The starting design was a nanobody of 117 residues that sat against a helical stretch of its target, the SWIRM domain of the protein laf1 from Schizosaccharomyces pombe.

Target sequence: LRSEWKGPPLDLSNDENRHLLHPAELQLAATLRLPCLVYLDNKRRIFAEWHNRRTQGLSFRKTDAQRASRVDVNKASRLWKAFHDEGFFDD

Starting nanobody: EVQLVESGGGLVQPGRSLTLSCAASGFVSSILSMGWYRQAPGKQRELVAAILGELPMYADSVKGRFTISRDNAKNSIYLQMNSLRPEDTALYYCAAVAKIGGLRGYWGQGTQVTVSS

Structure prediction before any mutation:
């Protein structure tokens, strides 16, 4: 069964930092059970690694996002996929 | 292509501030992200700060002390470096990720920052 990410979303309605996230990002953070500041920290870590690799002419893969992140690999993979599906990491 | 020119490096005392500038020219509309790297003698080059659109990103070692900003009208980025420490001594490079055919990295020549008594 594929239920490791399907638990109930975190209720972020009272998160002190919710205003820092776009509504779509709030939904993503809630689904991944990440407080807003943890979501933002890991978003910044992932994009910093993307910048670092692309300036060196290297590809940016899911495993690179996992390595850059401070959350478990499943959550890091889902963050990577969400950003990739928005077109951020296209070659 | 894209050319990057850094300026603003120098010798400063610990605890003081310095602002670096990087002006981009050439195919500037192709630039997706710009940032600052540094390399101290005998160390690997490391990302210091970068900006993608309006998203600033920082290395842990400079967070809270350094601020990256962008001036789109001048195709420039800046690095405000506050509370400078001797370990911030390095050659600072501007770099950009641009899409010209494929994604490519572009680098400036570097500007020296020395923090010393």
């Amino acid at each position: 069964l594929r239920s490791e990410w399907k638990g109930p979303p975190l209720d972020l309605s009272n998160d002190e930092n919710r205003h820092l996230l776009h509504p779509a990002e709030l939904q993503l953070a809630a689904t991944l059970r990440l407080p807003c500041l943890v979501y933002l920290d890991n978003k910044r870590r992932i994009f910093a690694e993307w910048h670092n690799r692309r300036t060196q002419g290297l590809s940016f893969r899911k495993t690179d996002a996992q390595r850059a992140s401070r959350v478990d690999v499943n959550k890091a993979s889902r963050l990577w996929k969400a950003f990739h599906d928005e077109g951020f990491f296209d070659d | 292509e894209v050319q990057l020119v850094e300026s603003g490096g120098g010798l400063v005392q610990p605890g003081r501030s310095l602002t670096l500038s990087c002006a981009a020219s050439g195919f500037v509309s192709s630039i997706l992200s710009m940032g600052w790297y540094r390399q101290a003698p005998g160390k690997q080059r490391e990302l210091v700060a970068a900006i993608l659109g309006e998203l600033p990103m920082y290395a842990d070692s400079v967070k809270g002390r350094f601020t990256i900003s962008r001036d789109n009208a001048k195709n420039s980025i800046y690095l405000q470096m506050n509370s400078l420490r001797p370990e911030d001594t390095a050659l600072y490079y501007c770099a950009a990720v641009a899409k010209i055919g494929g994604l490519r990295g572009y680098w400036g020549q570097g500007t020296q920052v020395t923090v010393s008594s």

Every structure and every effect on binding described here came from computation, not from an experiment. Residues are numbered sequentially along each chain, without an antibody numbering scheme.

The binder used both its CDR loops and its framework. Ser33 in CDR1 lay against target Trp50 and hydrogen-bonded to target His51. In CDR2, Ala50, Leu52, Leu55 and Met57 covered a target patch that included Phe47, Ala48, Trp50 and His51, while Ala95, Val97 and Leu103 in CDR3 gathered around target Arg54 and Thr55. From the framework, Tyr37 hydrogen-bonded to target Thr55 and the His51 backbone, Leu47 met target Ala48, and Trp107 rested on target Thr55. Salt bridges joined binder Asp60 to target Arg45 and Arg70, and binder Lys63 to target Asp41. This design served as the parent sequence, the best so far, on which edits were made.

With S33N+G105H made, binding to the target was likely to be far poorer. Ser33 had engaged target Trp50 and His51, while Gly105 in CDR3 had only brushed target Arg54 and Thr55. The variant could not be placed on the target with confidence. Both edits added bulk near the helix, so crowding was plausible, but neither could be blamed alone.

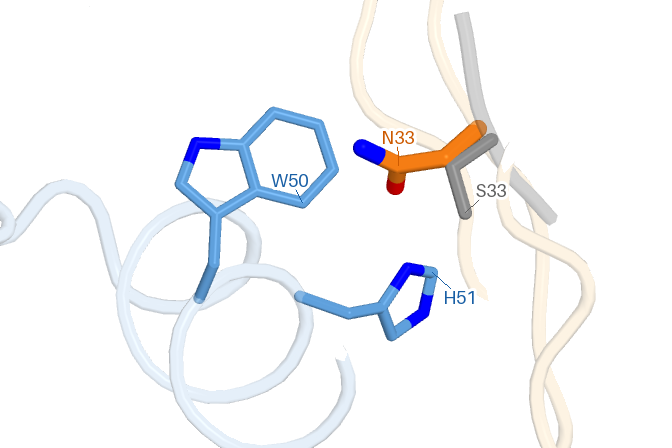
S33N overlaid on the parent pose near Trp50 and His51, with the old side chain in gray, the new one in orange and target residues in blue. Only one of the repeated predictions is pictured each time, with dashes for its possible hydrogen bonds; only those that persist from model to model count as bonds in the text.

The G105Q change seemed to hurt predicted binding badly. Glycine, which has no side chain, had lain just within reach of target Arg54 and Thr55, and with glutamine no reliable pose emerged. A long polar side chain may have been more than this space could hold.

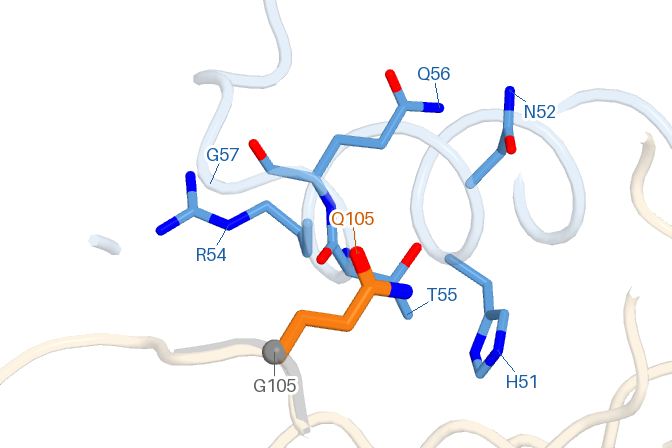
G105Q overlaid on the parent pose, with target residues including His51, Arg54 and Thr55.

With A50N introduced, the computed affinity of the binder for the target fell sharply. The methyl group of binder Ala50 had rested on target His51, and the variant had no dependable binding mode. Asparagine is larger and needs hydrogen-bond partners, so it probably fitted poorly against a histidine already flanked by binder Ser33 and Tyr37.

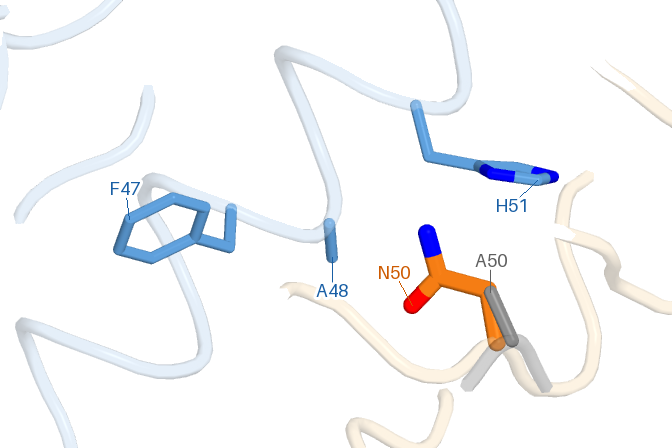
A50N overlaid on the parent pose beside target Phe47, Ala48 and His51.

With L52I+K99N in place, predicted binding dropped steeply. Leu52 had lain against the rings of target Phe47 and Trp50, whereas Lys99 in CDR3 had no steady partner. The variant's placement was uncertain. Isoleucine is also hydrophobic but branches closer to the backbone, which could have spoiled the fit, although the edit at position 99 may have mattered as much.

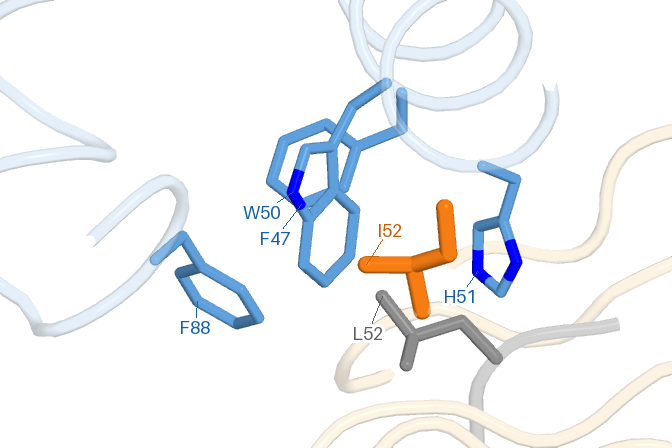
L52I beside target Phe47, Trp50, His51 and Phe88.

Set against the parent sequence, the L103I variant was predicted to bind more weakly, a plain loss though smaller than the preceding ones. Leu103 had leaned on target Arg54, and no trustworthy contacts could be assigned to the isoleucine. Arginine offers a hydrocarbon stem for packing, and the shape of leucine may have followed it better.

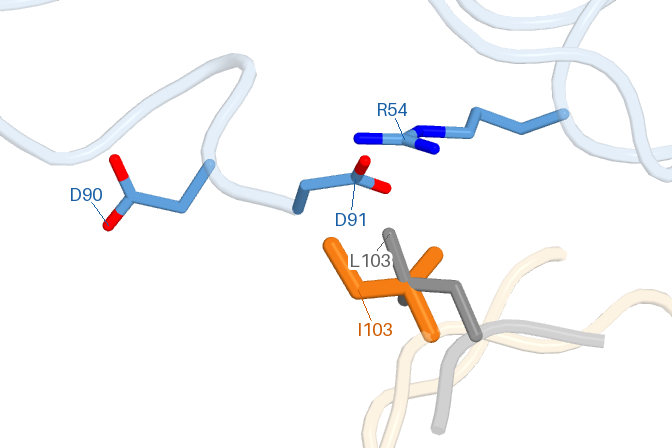
L103I beside target Arg54, Asp90 and Asp91.

For S33D+G35Q, the computed verdict was a large loss. Ser33 had hydrogen-bonded to target His51, which Gly35, also in CDR1, had just grazed. The variant found no convincing pose. A negative charge beside target Trp50 or a long side chain beside target His51 could each have been costly, and the pair did not separate these possibilities.

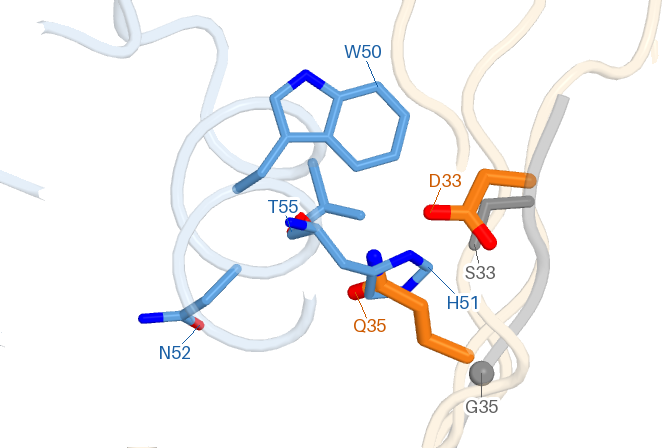
S33D+G35Q overlaid on the parent pose near target Trp50, His51, Asn52 and Thr55.

Once L55P+R104Y was made, binding was expected to be much poorer. Leu55 had covered target Lys43 and Phe47, and Arg104 in CDR3 had made only glancing contact with target Arg54. Neither replacement could be located reliably against the target. Proline may have removed hydrophobic contact or bent CDR2, but the tyrosine could also have contributed.

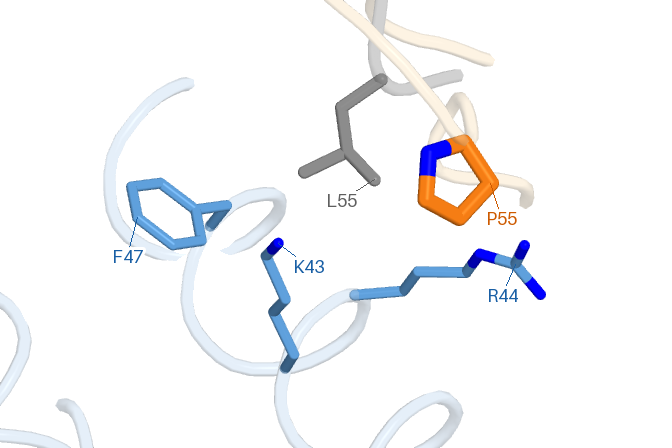
L55P overlaid on the parent pose beside target Lys43, Arg44 and Phe47.

The L32D+K99Y change appeared to do great harm to modelled binding. Leu32 in CDR1 had scarcely reached target Trp50, Lys99 had held no lasting contact, and the variant's pose was unresolved. Such sparse contacts did not explain so large a loss.

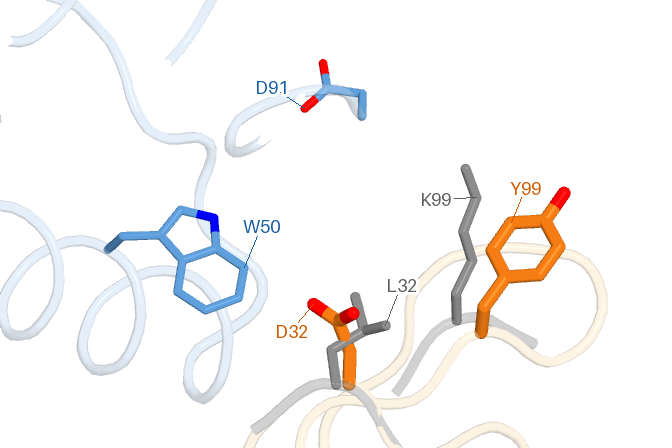
L32D+K99Y overlaid on the parent pose, with target Trp50 and Asp91.

When L52W was introduced, predicted affinity fell a long way. Leucine had fitted against target Phe47 and Trp50, but tryptophan gave no credible complex. An aromatic patch does not always have room for another ring, and the rigid indole was probably too large for this one.

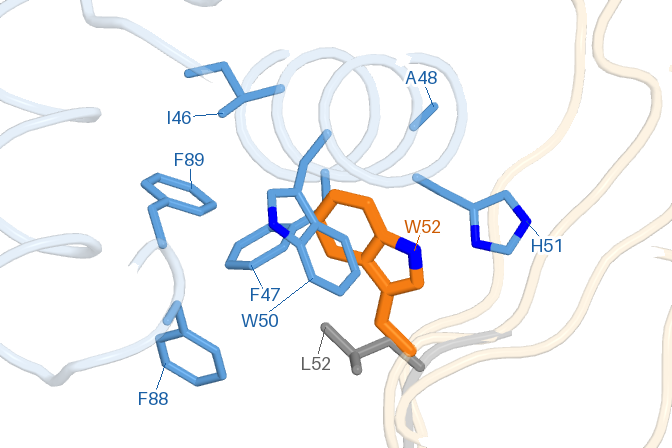
L52W overlaid on the parent pose among target residues including Phe47, Trp50, Phe88 and Phe89.

With G102K in place, computed binding fell heavily. Gly102 in CDR3 had made no consistent contact with the target, and the variant lacked a well-defined pose, so contacts offered no explanation. Glycine allows backbone angles that other residues disfavor, and the loop may have needed that freedom.

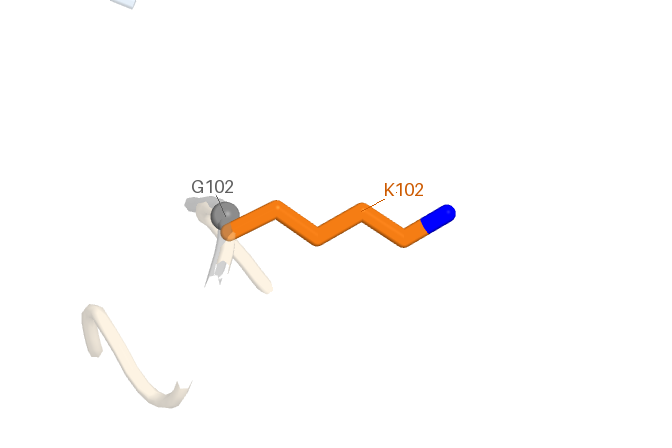
G102K overlaid on the parent pose, with no target residue close enough to be drawn.

Compared with the parent sequence, the S33G variant was predicted to bind far more weakly. The edit removed the side chain that had touched target Trp50 and hydrogen-bonded to target His51, and the binder no longer settled into a clear position. Together with the asparagine and aspartate variants, though each carried a second edit, this suggested that a small hydroxyl side chain suited the site.

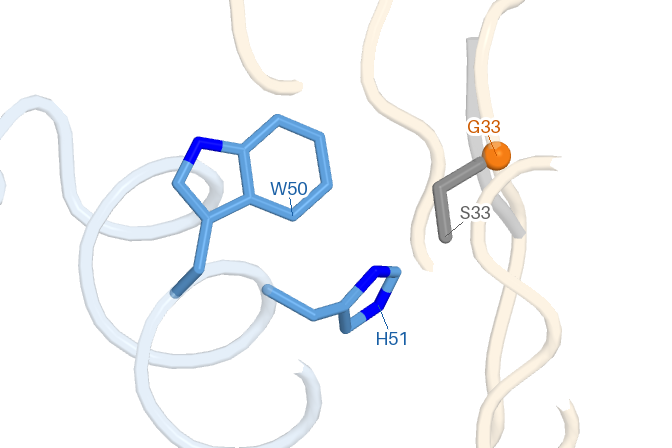
S33G overlaid on the parent pose beside target Trp50 and His51.

The computed verdict on K99A was a large loss. Lys99 had shown no stable target contact, yet alanine alone left the complex poorly defined. Direct contacts did not account for this. The lysine may have supported the CDR3 conformation or been drawn at a distance toward acidic target residues such as Asp91, and either idea would also fit the variants carrying asparagine or tyrosine here.

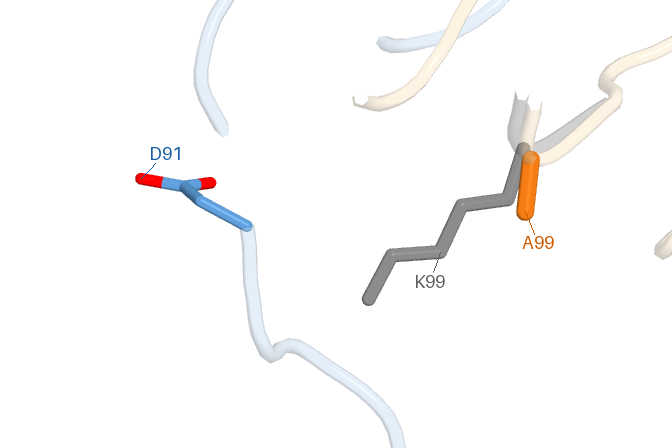
K99A overlaid on the parent pose, with target Asp91.

With L32N+L55P made, binding to the target was likely to be far poorer. Leu32 had skimmed target Trp50 and Leu55 had sat on target Lys43 and Phe47, while the variant had no secure placement. Both variants containing Pro55 had now fared badly, but so had both that made position 32 polar, and neither edit was tested alone.

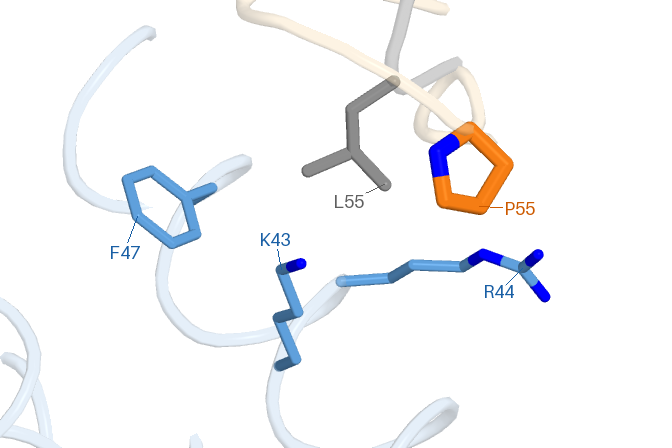
L55P overlaid on the parent pose near target Lys43, Arg44 and Phe47.

The G105A change seemed to help, giving a plain gain in predicted binding. Where glycine had hardly met target Arg54 and Thr55, alanine packed against Thr55. A methyl group apparently filled a gap too small for glutamine or histidine. Nearby, binder Tyr37 exchanged its hydrogen bond to the target His51 backbone for one to target Asn52, against which it no longer packed, and binder Ser33 lost its packing on target Trp50. This variant replaced the starting design as the parent sequence.

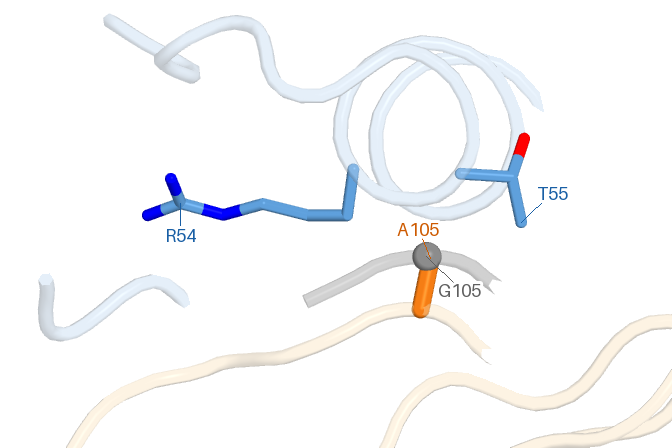
G105A beside target Arg54 and Thr55.

Against the new parent sequence, the L52P+A105G variant was predicted to bind much more weakly. In that parent, Leu52 touched target Phe47 and Phe88, and Ala105 touched target Thr55. The variant gave no reliable pose. Restoring glycine undid the previous gain, and proline probably added to the damage by withdrawing from the aromatic patch and constraining the CDR2 backbone. Ala105 was kept.

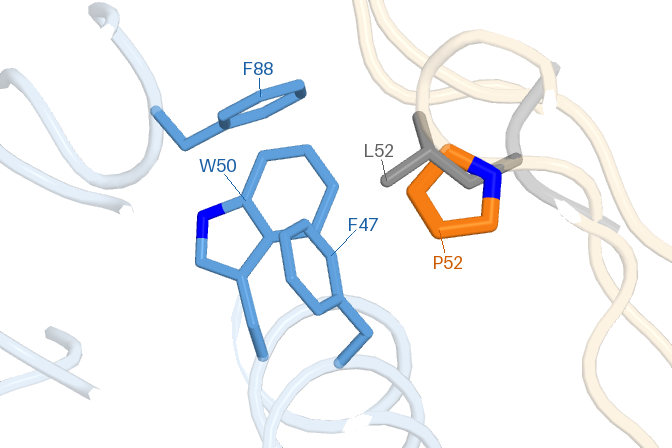
L52P beside target Phe47, Trp50 and Phe88.

With M57V+K99Y in place, modelled binding fell sharply. Met57 had stretched across target Arg44, Phe47 and Ala48, and in this parent Lys99 just reached target Asp90 and Asp91. The variant's position was in doubt. Short, branched valine may not have spanned the same surface, and tyrosine removed a positive charge near acidic residues. Since losing Lys99 alone had been costly earlier, the valine could not be judged separately.

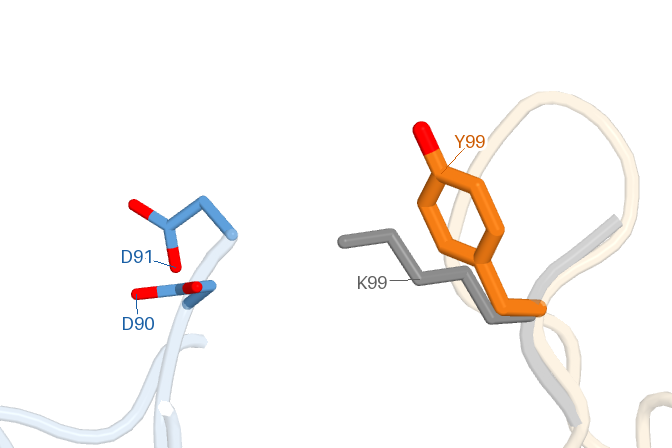
K99Y overlaid on the parent pose beside target Asp90 and Asp91.

Relative to the parent sequence, the P56R+V97L variant was predicted to bind far more tightly. Arg56 in CDR2, like the proline before it, only grazed target Arg44. Val97 had contacted target Trp50 and Arg54 in the parent, and the longer leucine kept both while also reaching target His51 and Thr55. Binder Ser33 regained its packing on target Trp50, and binder Tyr37 gave up its hydrogen bond to target Asn52 for bonds to the backbone and side chain of target His51. Fuller hydrophobic packing by Leu97 was a plausible reason, but replacing the proline could also have relaxed CDR2, so the credit belonged to the pair. Both edits were carried forward.

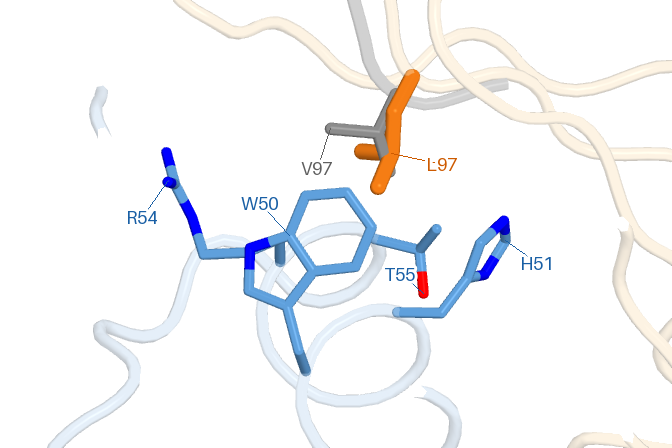
V97L beside target Trp50, His51, Arg54 and Thr55.

The best design overall therefore carried P56R+V97L+G105A. Its interface was modelled with confidence, and its predicted binding was far better than that of the starting design.

Final sequence: EVQLVESGGGLVQPGRSLTLSCAASGFVSSILSMGWYRQAPGKQRELVAAILGELRMYADSVKGRFTISRDNAKNSIYLQMNSLRPEDTALYYCAALAKIGGLRAYWGQGTQVTVSS

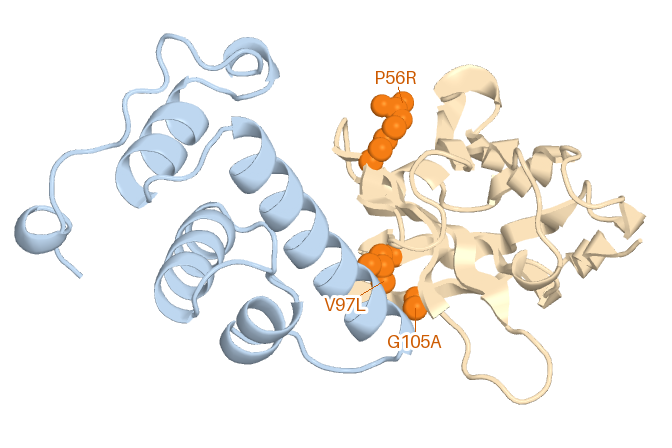
The whole final complex, with the target in pale blue, the binder in pale orange and the side chains changed by P56R+V97L+G105A as orange spheres.

For this target, the predictions favored a closely fitted, mostly aliphatic surface along the helix bearing Phe47, Trp50, His51, Arg54 and Thr55. On the binder, that meant Leu52, Leu55 and Met57 around target Phe47, Leu47 on target Ala48, Leu103 along target Arg54, and Leu97, introduced together with Arg56, reaching from target Trp50 to Thr55. Small side chains were favored close to the helix, with serine at binder position 33 to hydrogen-bond to target His51, and alanine at binder positions 50 and 105. The binder's framework supplied hydrogen bonds from Tyr37, packing from Trp107 and salt bridges from Asp60 and Lys63, although none of these was tested by an edit.

The predictions disfavored larger polar side chains at binder positions 50 and 105, glycine at 33, tryptophan at 52 and even isoleucine at 103. Proline at 52 or 55 and polar residues at 32 were also suspect, on the weaker evidence of paired edits. The predictions favored keeping binder Lys99 and Gly102 as well, since replacing either was costly despite how little they touched the target.